# Mutations in a minibinder against the toxin RelE

The target is the addiction module toxin RelE from Methanosphaera cuniculi.

Target sequence: MVKNTENYSFRYDEQFCKEFNKIIKKRKCPSLKEDFELFKKDIIDDFDEGKLPKKYHRIAGLDSCVTVPAFIVKDFRCHGIKRGKKSGFRIVFLLLDSEVFYFTEIYYKGNKEIEDKERINKLFRNRRK

Starting binder sequence: MSEIENLFKKLLEEYEENGDKELSEKEIVYNFIFERMMSGKLDPDDFDDYVGELIKLFEKYLQ

Co-folded model of the target and the binder:
Amino acid sequence: MVKNTENYSFRYDEQFCKEFNKIIKKRKCPSLKEDFELFKKDIIDDFDEGKLPKKYHRIAGLDSCVTVPAFIVKDFRCHGIKRGKKSGFRIVFLLLDSEVFYFTEIYYKGNKEIEDKERINKLFRNRRK
Amino acid sequence: MSEIENLFKKLLEEYEENGDKELSEKEIVYNFIFERMMSGKLDPDDFDDYVGELIKLFEKYLQ
């Protein structure tokens, strides 16, 4: 089953936006905007094909209230970095309602391991029931 | 200053036509400004200032 690009949208968490902008301002990835746009096209193509490539790792250890899939991508490529084979940046997103890619976090692996699962958990704990 | 007022008008137009009224003012502003930065319409160095000013204006609008 194939979905076209008109069925997907992108949203960005407040903290993701701040982290993204900090990377740009510190010039840690000069091509970040272009690379991220390419990455978003890749996500659409990959999810439209109905099979999920292995590079989208499901995130485990989330609270049971998190009822949507969360993914981390560990091979985000920054073409503006010397030795740009592996950038070291991690991107985290949720797939909401099978049509919204909600970006929650971008970070450099040298600065942290895997700590902000709580950011994801909080999004679902504040839901009204 | 007039630039912020123009941006706020554009944000309101988008919000009234297509906005999810259940999103917080912060989320709406952050997504709006982020998209403008990504499209080259806003300098990354101005990001924090524009977000702060737009949040203030948007919160007043919704009172």
């Amino acid at each position: 089953m194939v979905k076209n690009t008109e069925n997907y949208s992108f949203r960005y968490d407040e903290q993701f936006c701040k982290e993204f902008n900090k990377i740009i301002k510190k010039r840690k990835c000069p091509s970040l905007k272009e690379d991220f746009e390419l990455f978003k096209k890749d996500i659409i193509d990959d999810f439209d094909e109905g099979k999920l490539p292995k590079k989208y790792h499901r995130i485990a250890g989330l609270d049971s209230c998190v009822t949507v899939p969360a993914f981390i991508v560990k091979d985000f490529r920054c073409h503006g970095i010397k030795r740009g084979k592996k950038s070291g940046f991690r991107i985290v997103f949720l797939l909401l309602d099978s049509e919204v890619f909600y970006f929650t976090e971008i970070y450099y692996k040298g600065n942290k391991e895997i700590e902000d699962k709580e950011r994801i958990n909080k999004l679902f704990r504040n839901r009204r029931k | 200053m007039s630039e912020i007022e123009n941006l706020f008008k554009k944000l309101l137009e988008e919000y009234e036509e297509n906005g999810d009224k259940e999103l917080s003012e912060k989320e709406i502003v952050y997504n709006f400004i982020f998209e403008r930065m990504m499209s080259g319409k806003l300098d990354p160095d101005d990001f924090d200032d524009y977000v702060g000013e737009l949040i203030k204006l948007f919160e007043k609008y919704l009172q």

All structures and binding effects described here are computed predictions, not experimental findings.

## Round 1: p.Ile28Thr, p.Tyr30Trp, p.Met38Leu

Together, these mutations in binder helix 2 are predicted to disfavor complex formation, and the starting design remains the incumbent. Binder Tyr30 lies against target Glu14, Cys17 and Lys18, whereas the bulkier tryptophan keeps only Glu14. Leu38 preserves methionine's contacts with target Phe20, Lys33, Phe36 and Glu37, and position 28 makes no lasting contact in either form. Binder Glu35 gains a salt bridge to target Lys40 but approaches the like-charged Glu37. Reduced packing at position 30 may contribute, although no mutation is tested alone.

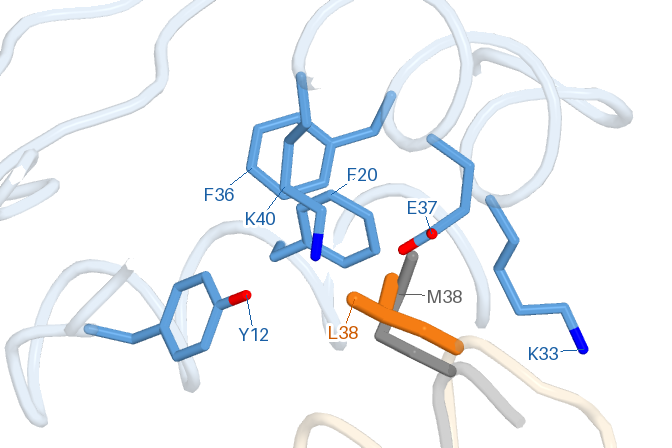
The p.Met38Leu site near target Phe20, Lys33, Phe36 and Glu37, with the old side chain gray, the new one orange and target residues blue. These views use one predicted model apiece and draw its polar contacts as dashes; the text counts only contacts that most of the models share.

## Round 2: p.Phe34Met, p.Asp45Trp, p.Phe47Gly

The predicted binding outlook for this combination is strongly negative. In the incumbent, Phe34 of helix 2 sits in a largely aromatic pocket formed by target Tyr12, Phe16, Cys17, Phe20 and Phe36. On binder helix 3, Phe47 rests on target Asn21, and Asp45 grazes target Lys25. The variant cannot be placed reliably on the target. Removing both rings plausibly costs packing, and glycine may also loosen helix 3.

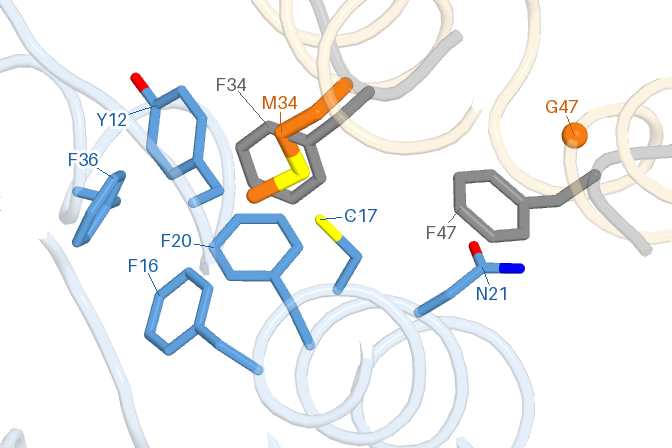
The p.Phe34Met and p.Phe47Gly sites with target Tyr12, Phe20, Asn21 and Phe36.

## Round 3: p.Asp20Gln, p.Phe34Trp, p.Pro44Ala

In this variant, the modelled interaction with the target is weakened. Neutral glutamine at binder loop position 20 gives up the salt bridge to target Arg11. Ala44, in helix 3, keeps the backbone hydrogen bond to target Asn21 but loses proline's packing against Ile24. Trp34 reaches the same pocket residues as phenylalanine, yet binder Glu35 parts from target Tyr12, and binder Met38 from target Phe36. The larger ring may displace its neighbors.

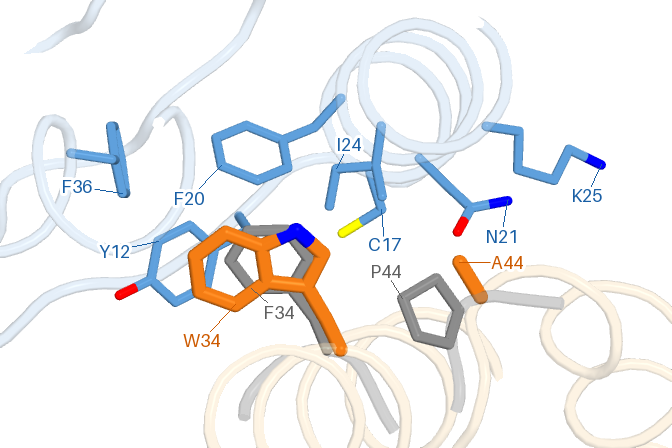
The p.Phe34Trp and p.Pro44Ala sites with target Tyr12, Phe20, Asn21 and Ile24.

## Round 4: p.Leu23Thr, p.Lys26Glu, p.Phe34Leu

Predicted binding after these mutations is weaker. The charge reversal at position 26, in binder helix 2, replaces a salt bridge to target Glu14 with a close pair of acids. Leu34 stays in the pocket without reaching target Phe36, and binder Met38 shifts from target Lys33 and Glu37 toward Tyr12. The gains, including a hydrogen bond from Thr23 in the binder loop to target Arg11, apparently do not compensate.

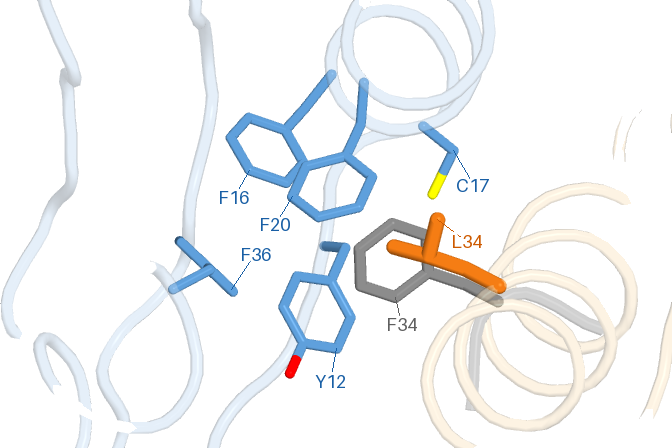
The p.Phe34Leu site among target Tyr12, Phe16, Cys17, Phe20 and Phe36.

## Round 5: p.Asp20Gln, p.Lys26Asn, p.Phe34Leu

These changes decrease the binder's predicted affinity for the target. The neutral amides at positions 20 and 26 forfeit the salt bridges to target Arg11 and Glu14, respectively. Leu34 again misses target Phe36, and binder Met38 shifts as before. Both Leu34 variants fare worse, suggesting that the pocket prefers a flat ring, but both also lose the Glu14 salt bridge, so the causes cannot be separated.

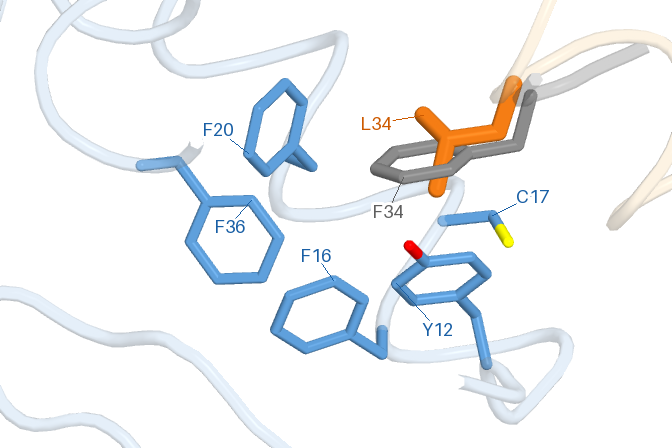
The p.Phe34Leu mutation beside target Tyr12, Phe16, Cys17, Phe20 and Phe36.

## Round 6: p.Tyr30His, p.Met38Asp, p.Phe47Trp

This set is predicted to strongly disfavor complex formation. No dependable binding mode emerges, so any explanation rests on the incumbent's contacts. Asp38 would put a short, charged side chain against target Phe20 and Phe36, close to the acidic Glu37. His30 would offer less surface to target Cys17 and Lys18, while Trp47 might crowd target Asn21.

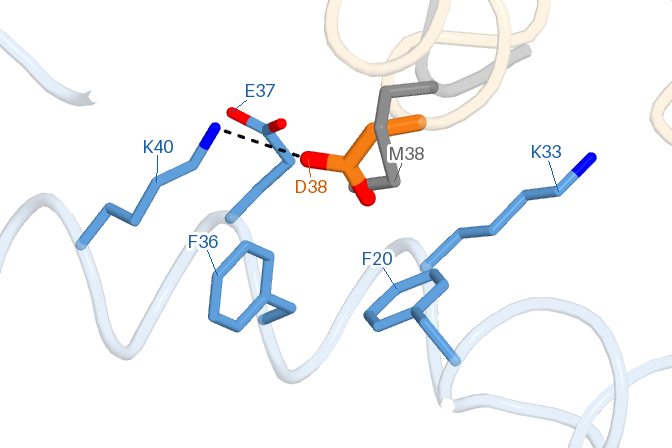
The p.Met38Asp site with target Phe20, Lys33, Phe36, Glu37 and Lys40.

## Round 7: p.Asp20Ala, p.Met37Leu, p.Met38Leu

The predicted binding outlook here is positive, and the variant becomes the incumbent. In binder helix 2, Met37 contacts target Phe20, Ile24 and Lys33, whereas Leu37 settles against Asn21 and Ile24. Leu38 keeps target Phe20 and Phe36 while releasing Lys33 and Glu37. Leucine is hydrophobic like methionine but less flexible, so it may cost less to order at this surface.

The improvement comes despite lost salt bridges from binder Asp20 to target Arg11 and from binder Asp48 to target Lys25, so neither appears essential. Because p.Met38Leu also features in round 1, it does not guarantee a gain.

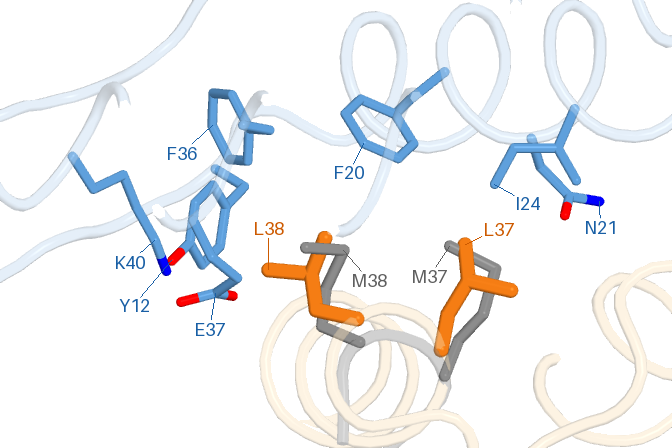
The p.Met37Leu and p.Met38Leu sites with target Phe20, Asn21, Ile24 and Phe36.

## Round 8: p.Leu23Met, p.Lys26Arg, p.Asp43Ser

In this variant, the computed interaction is strengthened, and all three mutations carry forward. Arg26 retains the salt bridge to target Glu14, although it loses lysine's packing there and approaches the positive target Lys18. In the binder loops, Met23 only brushes target Arg11, against which leucine packs, and position 43 has no persistent partner before or after. These contacts do not explain the gain.

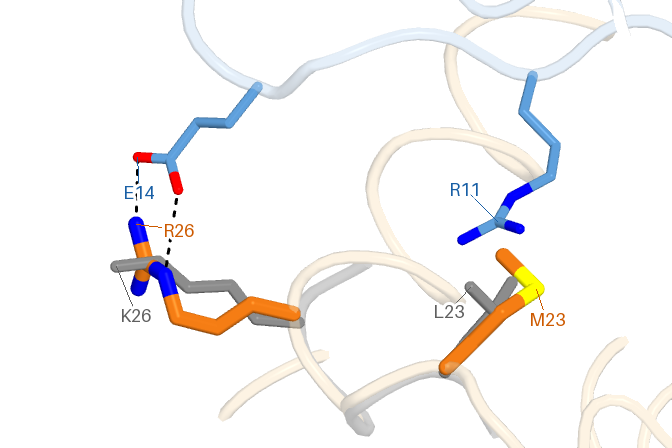
The p.Lys26Arg and p.Leu23Met sites with target Arg11 and Glu14.

## Round 9: p.Leu12Val, p.Tyr30Trp, p.Val51Ala

Predicted binding after these mutations is about the same, so the incumbent stays. Trp30 keeps tyrosine's packing against target Glu14, Cys17 and Lys18 and adds a hydrogen bond to Glu14, while binder Asn31 gains contact with target Arg11. Binder positions 12, in helix 1, and 51, in helix 3, do not engage the target. A larger aromatic at position 30 seems tolerated here, without evident benefit.

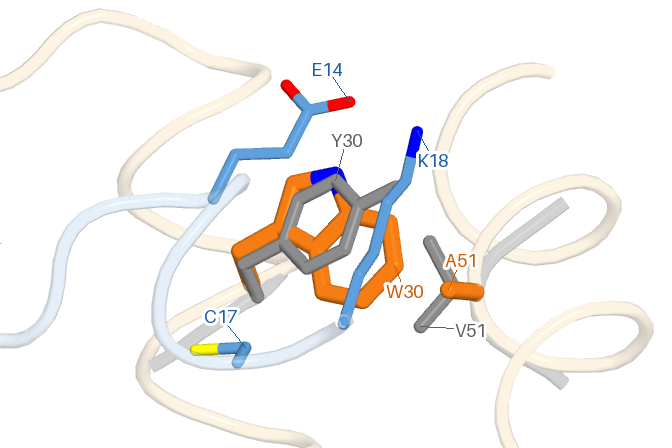
The p.Tyr30Trp and p.Val51Ala sites, shown with target Glu14, Cys17 and Lys18.

## Round 10: p.Tyr30Trp, p.Ser39Ala, p.Lys56Ala

These changes lower the binder's expected affinity. Trp30 makes the same contacts as in round 9, and binder Arg26 no longer lies near target Lys18. Neither Ser39 in helix 2 nor Lys56 in helix 3 steadily touches the target, nor do the alanines replacing them. The contacts leave the decline unexplained, though an indirect effect on the binder's shape or charge is possible.

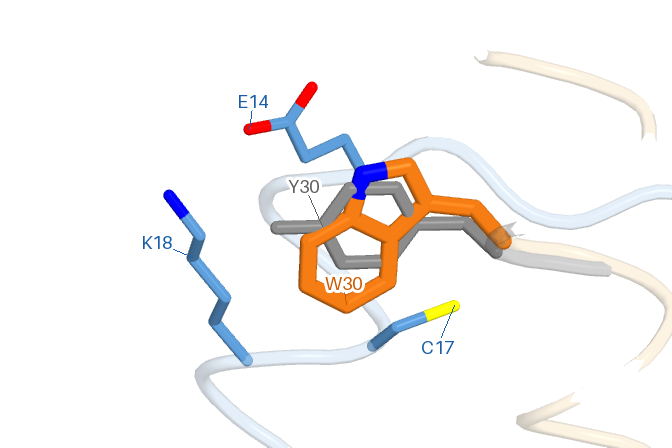
The p.Tyr30Trp site beside target Glu14, Cys17 and Lys18.

## Round 11: p.Glu27Asp, p.Phe34Glu, p.Phe47Met

This combination is expected to disfavor complex formation severely, and its bound structure is uncertain. Glu34 would bury a carboxylate in the target's aromatic pocket, probably at a high cost in lost hydration. Shortening Glu27, in binder helix 2, could also strain its salt bridge to target Arg11, and Met47 removes the ring that covers target Cys17 and Asn21.

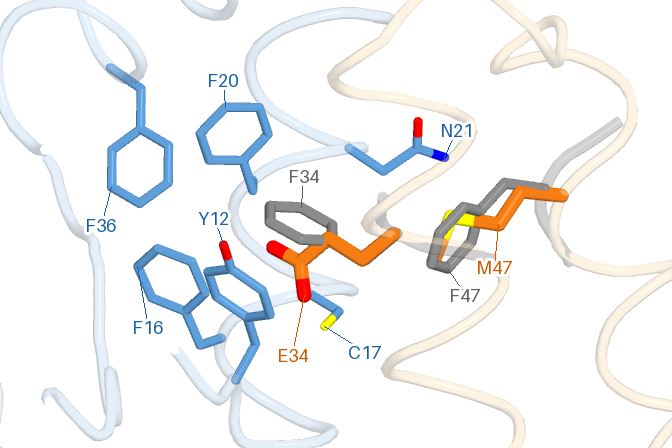
The p.Phe34Glu and p.Phe47Met mutations laid onto the incumbent's pose, with target Tyr12, Cys17, Phe20 and Asn21.

## Round 12: p.Phe34Asp, p.Glu35Leu, p.Phe47Met

The modelled binding outlook for this set is strongly negative, with no trustworthy placement on the target. Aspartate would again bring charge into the nonpolar pocket while filling even less of it. Next to it in binder helix 2, leucine cannot reproduce the hydrogen bond from Glu35 to target Tyr12. The Phe47 ring is also absent again, so several losses may combine.

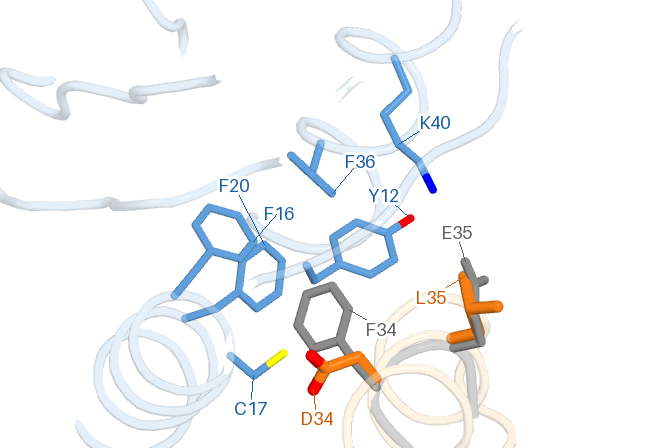
The p.Phe34Asp and p.Glu35Leu mutations laid onto the incumbent's pose, with target Tyr12, Phe20, Phe36 and Lys40.

## Round 13: p.Glu27Tyr, p.Glu35Leu, p.Leu37Met

In this variant, the predicted interaction is greatly weakened. No reliable complex is obtained even though binder Phe34 is intact. Met37 restores a residue that the starting design accommodates, which directs suspicion toward the two glutamate replacements. These remove the salt bridge to target Arg11 and the hydrogen bond to target Tyr12, polar links that may help align helix 2 with the target strand.

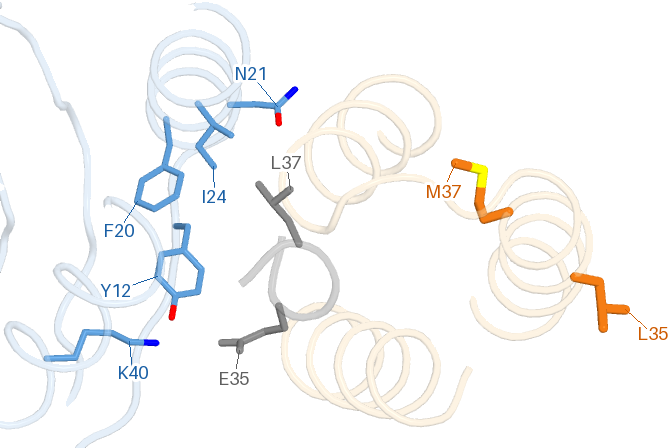
The p.Leu37Met and p.Glu35Leu mutations laid onto the incumbent's pose, with target Tyr12, Phe20, Asn21 and Ile24.

## Round 14: p.Asn6Arg, p.Leu12Val, p.Asp45Glu

Computed binding after these mutations is essentially unchanged, and none is kept. Positions 6 and 12 of binder helix 1 form no stable target contacts, and Glu45 loses aspartate's glancing contact with target Lys25. Binder Phe34 also parts from target Phe36, suggesting that this particular pocket contact is dispensable.

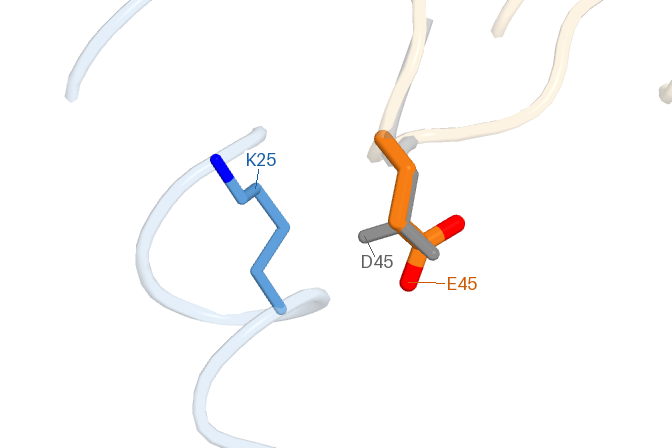
The p.Asp45Glu site with target Lys25.

## Round 15: p.Tyr30Leu, p.Asn31Trp, p.Pro44Tyr

These changes sharply decrease the binder's predicted affinity and leave its position unresolved. In the incumbent, Asn31 of helix 2 hydrogen-bonds to the backbone of target Tyr12, a close approach that tryptophan would probably obstruct. Leu30 removes the ring lying along target Glu14, Cys17 and Lys18, and bulky Tyr44 replaces a compact proline nestled against target Ile24 and Lys25. Any of these could contribute.

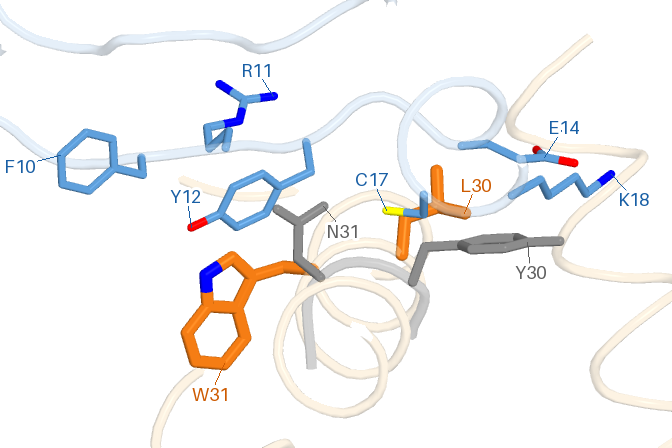
The p.Asn31Trp and p.Tyr30Leu mutations laid onto the incumbent's pose, with target Arg11, Tyr12, Glu14 and Cys17.

## Round 16: p.Met23Glu, p.Tyr30Glu, p.Leu38Lys

Together, these mutations are predicted to strongly disfavor complex formation, and no convincing bound arrangement results. Glu30 would exchange aromatic packing for a negative charge beside target Glu14. Lys38 would bring a positive charge against target Phe20 and Phe36, near Lys33. Binder Met23 only skims target Arg11, so its replacement seems a less likely cause.

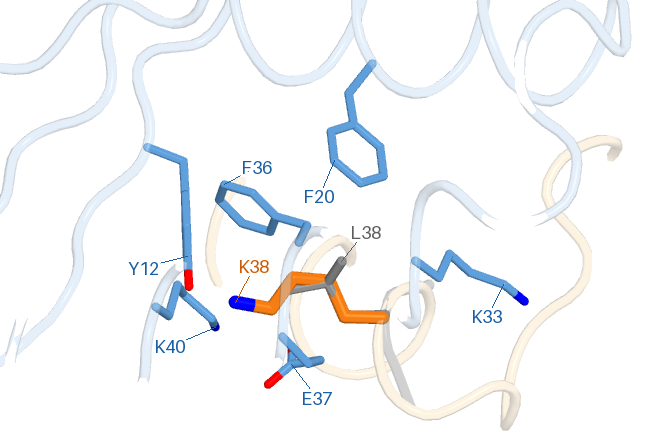
The p.Leu38Lys mutation laid onto the incumbent's pose, with target Phe20, Lys33 and Phe36.

## Round 17: p.Met23Trp, p.Phe34Tyr, p.Leu38Ser

The predicted binding outlook for this variant is negative. Ser38 hydrogen-bonds to target Glu37 but abandons leucine's packing against Phe20, Lys33 and Phe36. Tyr34 remains in the pocket without touching target Phe16, and binder Glu35 loses its hold on target Tyr12. Added packing, including Trp23 against target Arg11, apparently fails to offset the introduction of hydroxyl groups at the hydrophobic center of the interface.

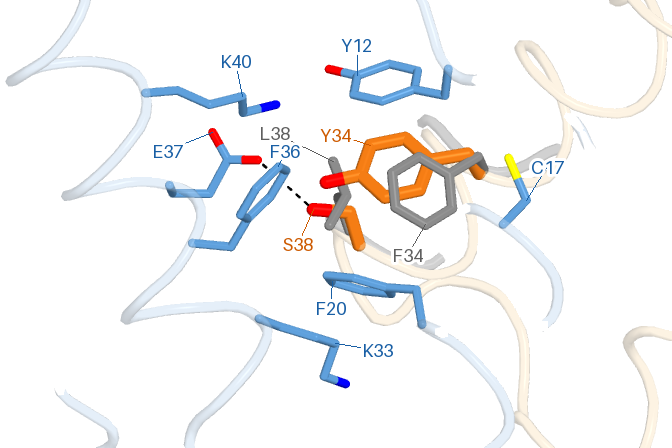
The p.Phe34Tyr and p.Leu38Ser sites with target Tyr12, Phe20, Phe36 and Glu37.

## Round 18: p.Leu12Val, p.Glu22Gly, p.Leu42Val

In this variant, the modelled interaction is strengthened, making it the new incumbent. None of the mutated positions holds a target contact before or after. Binder Asn31 and Phe34 actually lose packing against target Tyr12 and Phe36, respectively, so the contacts do not account for the gain. Since p.Leu12Val also occurs in two neutral rounds, the loop mutations at positions 22 and 42 may matter more, perhaps by adjusting how the helices sit.

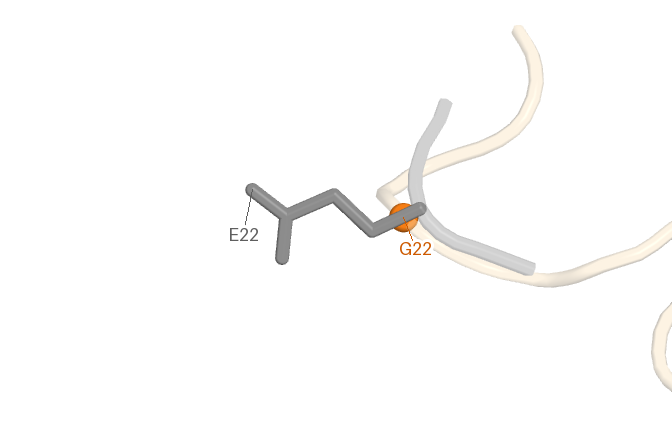
The p.Glu22Gly site, with no target residue close enough to be drawn.

## The final design

The round 18 variant is the best overall, with predicted binding far better than that of the starting design. It carries p.Leu12Val, p.Asp20Ala, p.Glu22Gly, p.Leu23Met, p.Lys26Arg, p.Met37Leu, p.Met38Leu, p.Leu42Val and p.Asp43Ser, and its interface is modelled with confidence.

Final binder sequence: MSEIENLFKKLVEEYEENGAKGMSEREIVYNFIFERLLSGKVSPDDFDDYVGELIKLFEKYLQ

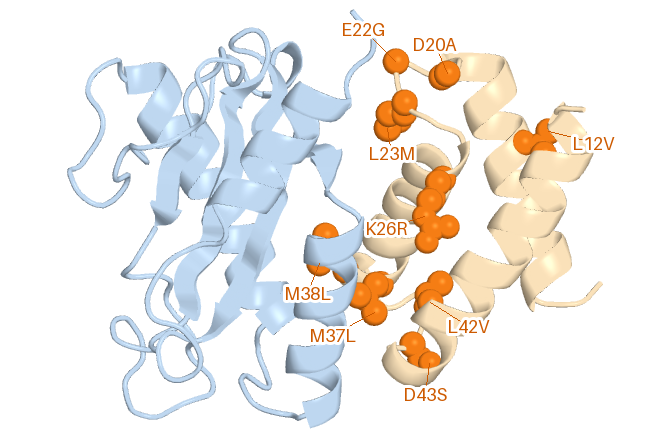
The whole final complex, with the target pale blue, the binder pale orange and side chains that differ from the start shown as orange spheres.

## What the predictions favor against RelE

The predictions favor a hydrophobic face on binder helix 2, centered on Phe34 against target Tyr12, Phe16, Cys17 and Phe20. Every variant replacing this phenylalanine fares worse, although each carries other mutations too. Leucines suit position 37, against target Asn21 and Ile24, and position 38, against target Phe20 and Phe36. Position 30 appears to need a large aromatic along target Glu14, Cys17 and Lys18, with tryptophan offering no clear advantage over tyrosine. From helix 3, compact Pro44 and aromatic Phe47 extend the packing around target Asn21.

Around this core, the favored designs keep matched polar groups. A positive residue at binder position 26 pairs with target Glu14, the small amide of Asn31 reaches the backbone of target Tyr12, and binder Glu35 also hydrogen-bonds to that tyrosine. The binder loop meets target Arg11 through Met23 packing and a backbone hydrogen bond from Lys21. Loop positions merit exploration, since every improving round changes at least one.

The predictions argue against charged or hydroxyl-bearing side chains at positions 34 and 38, acids at 26 or 30 facing target Glu14, bulk at 31, and loss of the Phe47 ring or the Glu35 hydrogen bond.